# Varying a helical minibinder against a DUF3802 protein

The target was a DUF3802 domain-containing protein from Oceanospirillales; the sequence used may represent just one domain.

Target sequence: MNNSSIADVIEIICELSKILDDVYWEANSCEEKDRVYNLASILNAEFIELSKVSVQDHHFNYEVISVSQEALKQALTLFQQQVPKQVRRQTTLSRLNATLHQLIVALTT

The binder was a 66-residue miniprotein with four helices.

Starting sequence: PTYTPEQIVEIAKLYYEAYARARDDDDEAIEQLEAAIERQFGSVSPSELFRLLLDNPSAYRELRAA

Predicted starting complex, target first:
Amino acid sequence: MNNSSIADVIEIICELSKILDDVYWEANSCEEKDRVYNLASILNAEFIELSKVSVQDHHFNYEVISVSQEALKQALTLFQQQVPKQVRRQTTLSRLNATLHQLIVALTT
Amino acid sequence: PTYTPEQIVEIAKLYYEAYARARDDDDEAIEQLEAAIERQFGSVSPSELFRLLLDNPSAYRELRAA
Repeated sequence: MNNSSIADVIEIICELSKILDDVYWEANSCEEKDRVYNLASILNAEFIELSKVSVQDHHFNYEVISVSQEALKQALTLFQQQVPKQVRRQTTLSRLNATLHQLIVALTT
Repeated sequence: PTYTPEQIVEIAKLYYEAYARARDDDDEAIEQLEAAIERQFGSVSPSELFRLLLDNPSAYRELRAA
């Protein structure tokens, strides 16, 4: 499986967005909350564009629509480095890290 | 239900307070805050409210200014 399809990426973005919905309220600082909000906003914009794609086309390879691919990859990578700080291994944190990695990989063919 | 930007901000402040009290393991206070939210604004989960904030950037900016 060398490339992610639009269908695969829609699922990954949906999962990541659900995780971010929960993480927002558990974040301790205004800066952490803002980082979650900002990433969730970028993903929401991309999801809206993906929802306009015909289901018949969901098997095609994914390409980022709402922003440049480099901008989305940078936002994900920066978020990955900043948000999971001193929290011990929680199921939610594990899901967050795994799902972030999945999306970053999808952007690199 | 549909909420105005002002209602979204008001509900978000109540959830900020509820999560602050959760840090103190005050389950009764959390239940009272959740019940108050439901009585005044209807059923709205923290996840649904975050989605509303994403859809209403002006409400988010107002919340963060406070």

The site on the target was mostly helical, running from Leu20 to Asn44 with a short loop at Ala27 and Asn28. It offered the aromatic rings of Tyr24, Trp25 and Tyr37 among polar and charged residues such as Asp21, Lys33 and Asp34. Every structure and shift in binding described here came from computation, unconfirmed by measurement. Each variant was built from the running best and compared with it.

## 1. Tyr15Ala and Leu63Gln

Together, Tyr15Ala and Leu63Gln were predicted to bind far worse. Tyr15, in binder helix 1, had rested against target Trp25, while Leu63, in helix 4, had grazed target Tyr24. The variant could not be placed reliably on the target. Removing a ring and making a hydrophobic position polar could each have hurt, and their effects were inseparable.

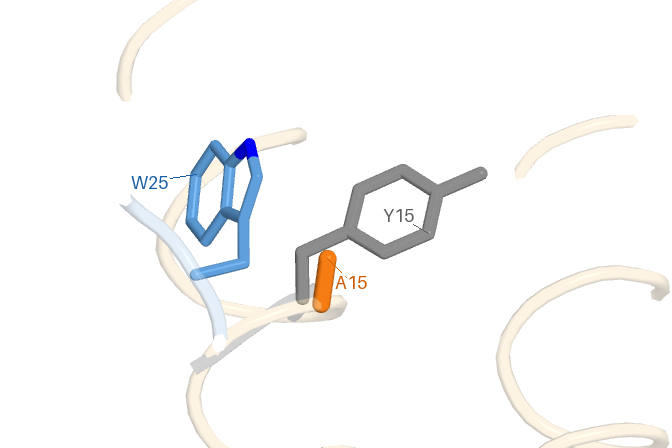
Tyr15Ala beside target Trp25, with the variant laid onto the earlier pose (old side chain gray, new orange, target residues blue). Here and below, any dashes link polar atoms that lie close in one sampled model; the text goes by what most predictions agree on, which may be fewer bonds.

## 2. Glu62Leu

With Glu62Leu, the design was predicted to bind far better, and it became the running best. Neither side chain at this helix 4 position made lasting contact with the target. Elsewhere, binder Arg23 gained a hydrogen bond to the backbone of target Glu26, although it also approached the like-charged target Arg88. Target Asp21 exchanged its salt bridge with binder Arg51 for a hydrogen bond with binder Ser47. Leucine favors helices and may have steadied the binder, but the contacts did not establish a cause.

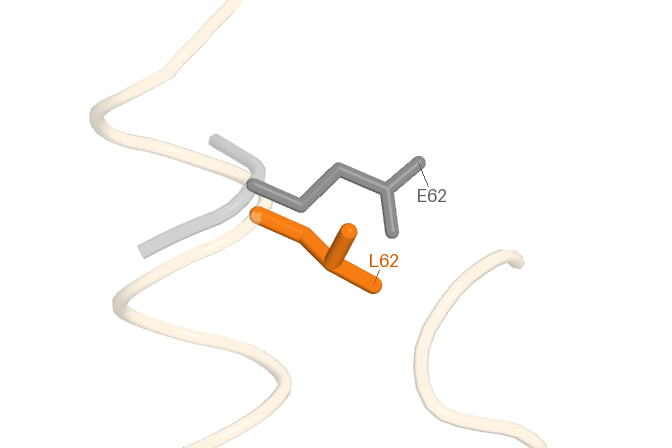
Glu62Leu, with no target residue near enough to draw.

## 3. Asp24Pro

Asp24Pro gave a variant predicted to bind far worse. In binder helix 1, the aspartate had made no consistent target contact, and proline only brushed target Arg88. Binder Arg23 lost its hydrogen bonds to target Glu26 and Asn28. Salt bridges formed from binder Asp27 to target Arg89 and from binder Arg51 to target Asp21, evidently without compensating. Proline lacks a backbone NH and may have distorted the helix beside Arg23.

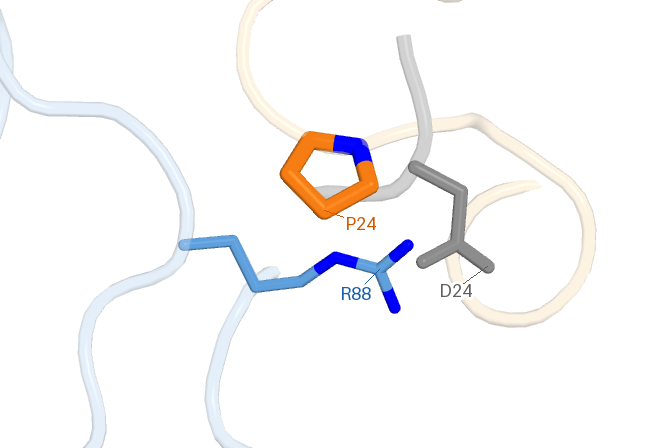
Asp24Pro near target Arg88, with the old binder laid onto the new pose.

## 4. Arg23Leu and Leu54Phe

The pairing of Arg23Leu with Leu54Phe was predicted to bind far worse. Binder Arg23 had hydrogen-bonded to target Asn28 and the backbone of Glu26 and Ala27, which a leucine side chain cannot do. Leu54, in binder helix 3, had nestled against target Tyr37, Ala40 and Ser41, where phenylalanine might be too bulky. No dependable binding arrangement emerged, and either change could have been responsible.

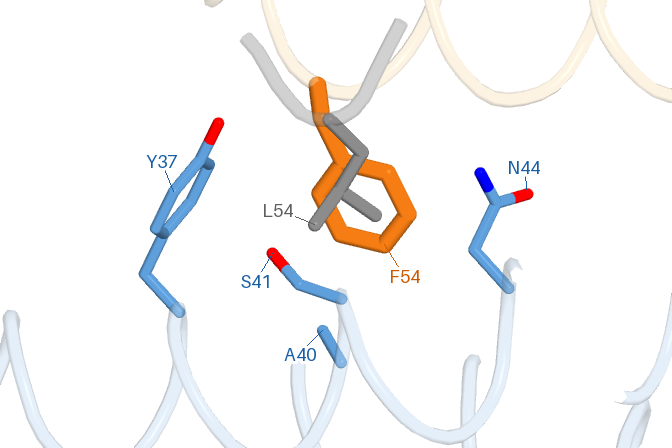
Leu54Phe with target Tyr37, Ala40, Ser41 and Asn44.

## 5. Leu63Met

Leu63Met was predicted to bind far worse. Like leucine, methionine made only glancing contact with target Tyr24, so the contacts left the drop unexplained. Perhaps leucine's compact, branched shape supported binder helix 4 better than a flexible chain.

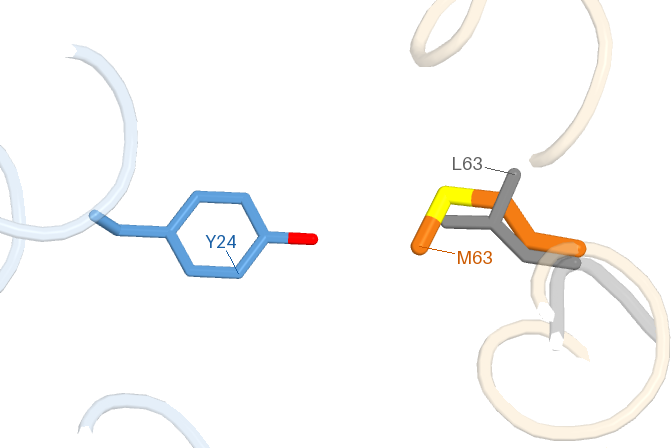
Leu63Met beside target Tyr24.

## 6. Ala36Glu

Predicted binding stayed about the same with Ala36Glu, which was not kept. This position in binder helix 2 had no sustained target contact before or after, presumably leaving the added charge little to influence.

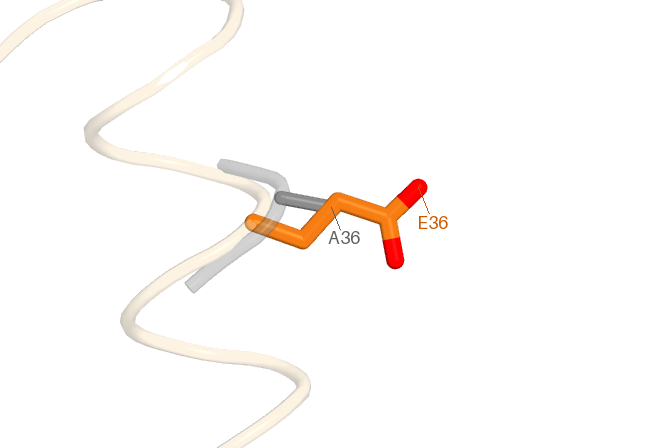
Ala36Glu, with no target residue within drawing range.

## 7. Thr2Asn

Thr2Asn left predicted binding essentially unchanged, and the running best stood. Neither residue engaged the target from the binder's N-terminal loop. Binder Arg23 lost its hydrogen bond to target Glu26 but also moved clear of target Arg88, and binder Arg51 lost a hydrogen bond to target Asn44. Such polar contacts could apparently shift at little net cost.

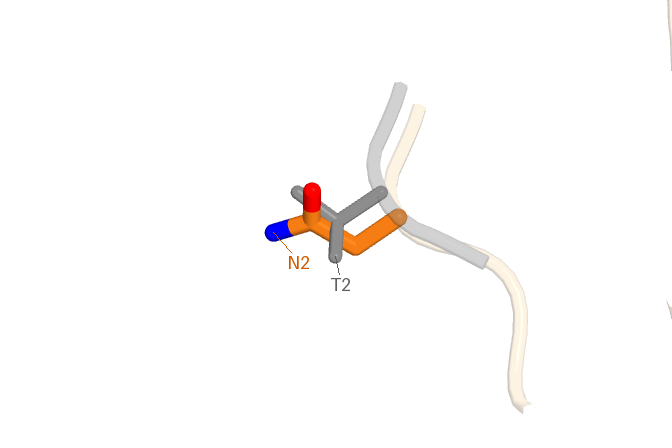
Thr2Asn, with no target residue close enough to show.

## 8. Tyr19Lys and Phe50Leu

The variant carrying Tyr19Lys and Phe50Leu was predicted to bind far worse. Tyr19, in binder helix 1, had lain against target Trp25. Phe50, in helix 3, had spanned target Asp21, Tyr24, Trp25, Tyr37 and Ala40. With both rings gone, the model found no convincing complex. Lost aromatic packing was the likely reason, though neither change could be singled out.

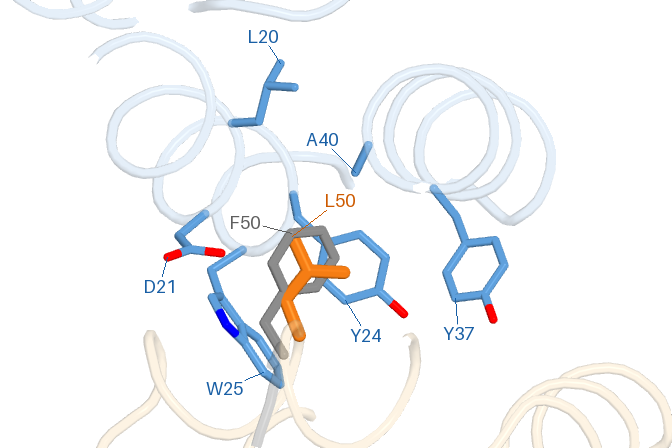
Phe50Leu among target Leu20, Asp21, Tyr24, Trp25, Tyr37 and Ala40.

## 9. Leu53Val

Leu53Val, too, was predicted to bind far worse. In binder helix 3, leucine had leaned on target Tyr24 while its backbone hydrogen-bonded to target Tyr37. With valine, the binder's placement became uncertain. Valine is shorter and less comfortable in helices, so it may have disturbed both interactions.

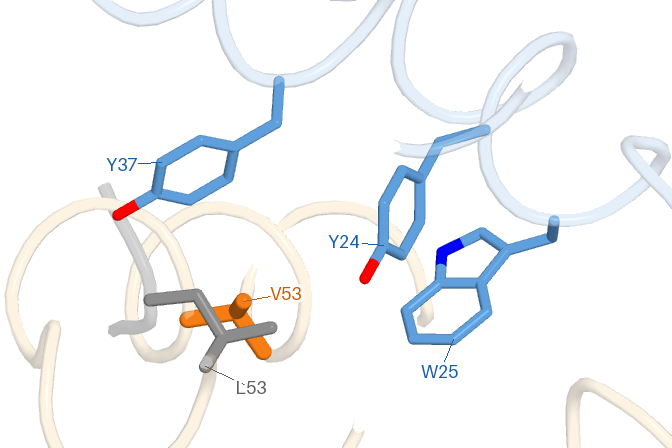
Leu53Val with target Tyr24, Trp25 and Tyr37.

## 10. Tyr19His

On its own, Tyr19His was predicted to bind far worse. Histidine still met target Trp25. Binder Asp55 gained a hydrogen bond to target Asn44, while binder Arg23 stopped packing against target Asn28. The smaller, more polar ring probably covered the tryptophan less well, a reading also consistent with the earlier lysine variant.

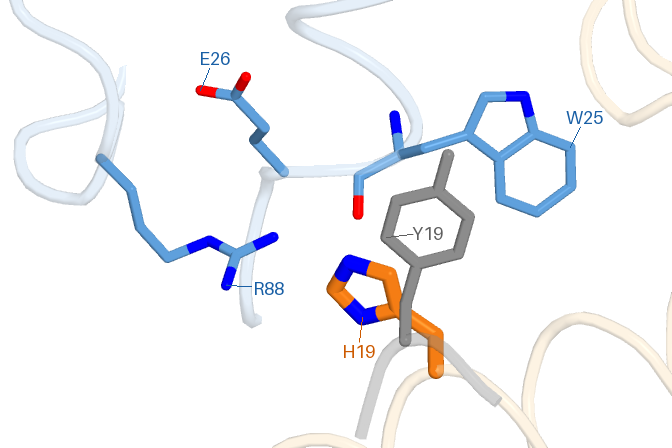
Tyr19His with target Trp25, Glu26 and Arg88.

## 11. Ala12Pro

After Ala12Pro, the design was predicted to bind far worse. Alanine had only skimmed target Trp25, yet the proline variant yielded no trustworthy binding geometry. Proline probably disrupted binder helix 1, which presented Tyr15, Tyr16 and Tyr19 to that same tryptophan.

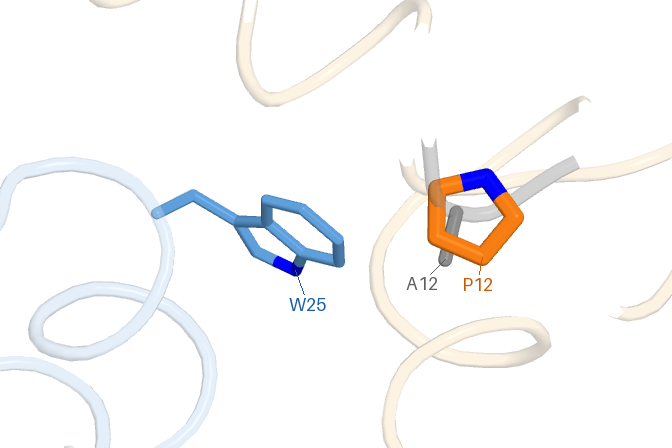
Ala12Pro near target Trp25.

## 12. Leu63Trp

Leu63Trp was predicted to bind far worse. Where leucine had hardly reached target Tyr24, tryptophan hydrogen-bonded to it, as did binder Tyr60. Meanwhile, binder Tyr16 lost its hydrogen bond to Tyr24 and its packing against target Tyr24 and Trp25. The large ring may have crowded its neighbors. Since methionine had also fared poorly, leucine's particular shape seemed to matter.

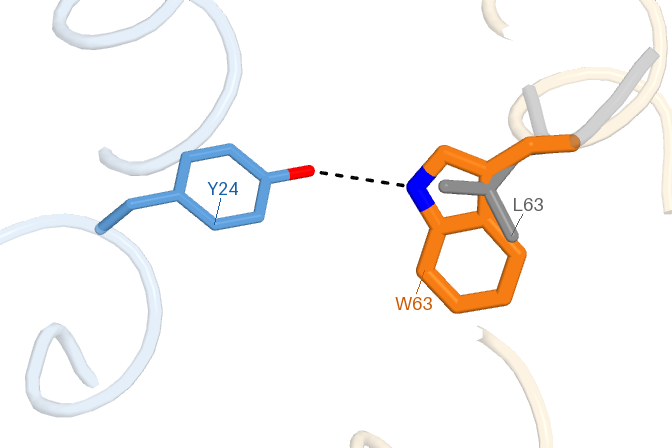
Leu63Trp beside target Tyr24.

## 13. Tyr16Glu

The Tyr16Glu variant was predicted to bind better and took over as the running best. In binder helix 1, tyrosine had hydrogen-bonded to target Tyr24 and packed against Tyr24, Trp25 and Lys33. Glutamate retained only the packing against Trp25 and Lys33, and binder Arg64 lost its packing and salt bridge with target Asp34. These losses did not explain the improvement. A negative charge may have suited the neighboring target Lys33, although no salt bridge to it was seen.

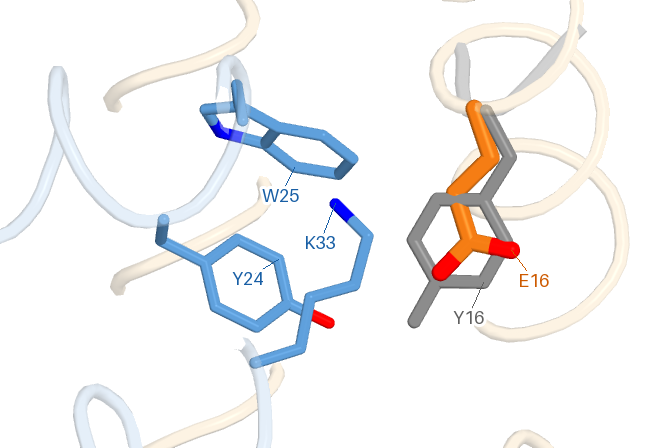
Tyr16Glu with target Tyr24, Trp25 and Lys33.

## 14. Arg23Gly

With Arg23Gly, the binder was predicted to bind worse. Arginine had reached from helix 1 to the target's Glu26, Ala27 and Asn28, whereas glycine held no target contact. The lost hydrogen bonds and packing, perhaps with glycine's loosening of the helix, apparently outweighed any relief of repulsion from target Arg88.

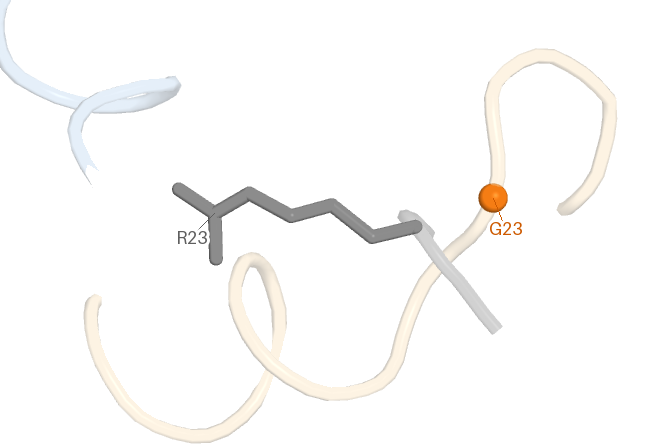
Arg23Gly, with the old binder laid onto the new pose and no target residue near enough to draw.

## 15. Arg51Gln and Ala66Gln

Combining Arg51Gln and Ala66Gln gave a design predicted to bind better, which became the running best. In binder helix 3, glutamine preserved arginine's hydrogen bond to target Asn44, so that contact needed no charge. The binder's C-terminal residue 66 remained free of lasting target contacts. Binder Arg23 no longer sat close to target Arg88, possibly easing repulsion. Neither change could be credited alone.

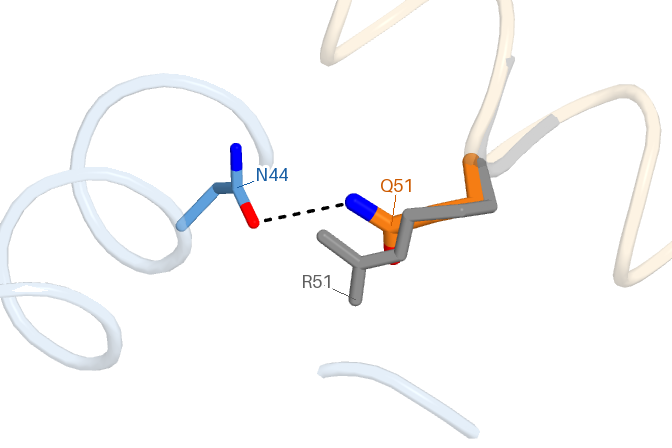
Arg51Gln beside target Asn44.

## 16. Leu33Ala

Leu33Ala was predicted to bind about as well as the running best and was not carried forward. Neither side chain in binder helix 2 engaged the target. Binder Arg23 gave up its contacts with target Glu26 and Asn28, while binder Ala22 and the backbone of binder Arg23 and Asp26 met target Arg88. These exchanges may have balanced out.

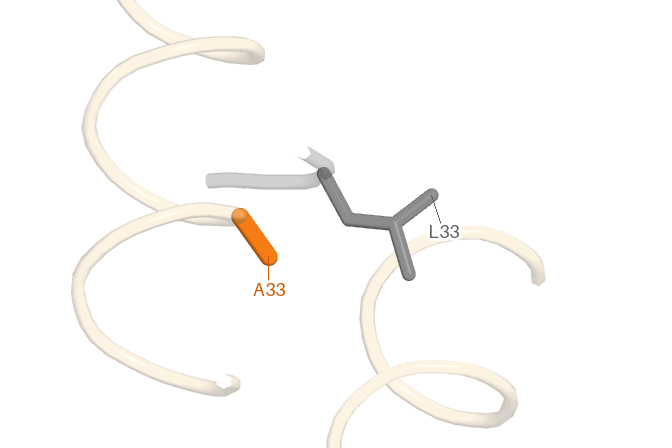
Leu33Ala, with no target residue close enough to draw.

## The final design and what the target wants

The best design overall was variant 15, carrying Tyr16Glu, Arg51Gln, Glu62Leu and Ala66Gln. Its interface was modelled with confidence, and it was predicted to bind far better than the start.

Final sequence: PTYTPEQIVEIAKLYEEAYARARDDDDEAIEQLEAAIERQFGSVSPSELFQLLLDNPSAYRLLRAQ

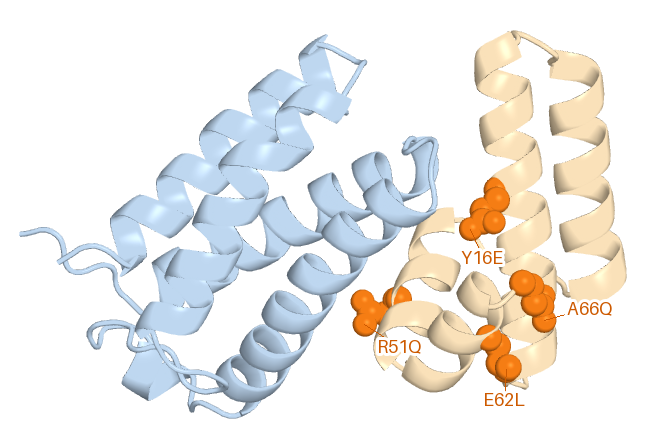
The final complex, with the target pale blue, the binder pale orange and side chains differing from the start as orange spheres.

The predictions favored close hydrophobic packing around the target's three aromatic residues. Binder Tyr15, Tyr19, Pro46, Leu49 and Phe50 surrounded Trp25. Binder Phe50, Leu53, Leu54 and Tyr60 covered the surface formed by Tyr24 and Tyr37. Single changes supported tyrosine at binder position 19 and leucine at 53. Tyr15, Phe50 and Leu54 were altered only in pairs, and the others were untested.

At the rim, the predictions favored polar side chains: binder Glu16 near target Lys33, and Arg23 toward target Glu26 and Asn28, although the arginine's contacts varied. Binder Ser47 and Gln51 supplied uncharged hydrogen bonds to target Asp21 and Asn44. Leucine was preferred at binder positions 62 and 63 despite little or no target contact, while positions 2, 33 and 36 tolerated the changes tried.

The predictions argued against proline or glycine at the helix 1 positions tested, smaller side chains at binder positions 19 and 53, and accepting new polar contacts at the expense of an established fit.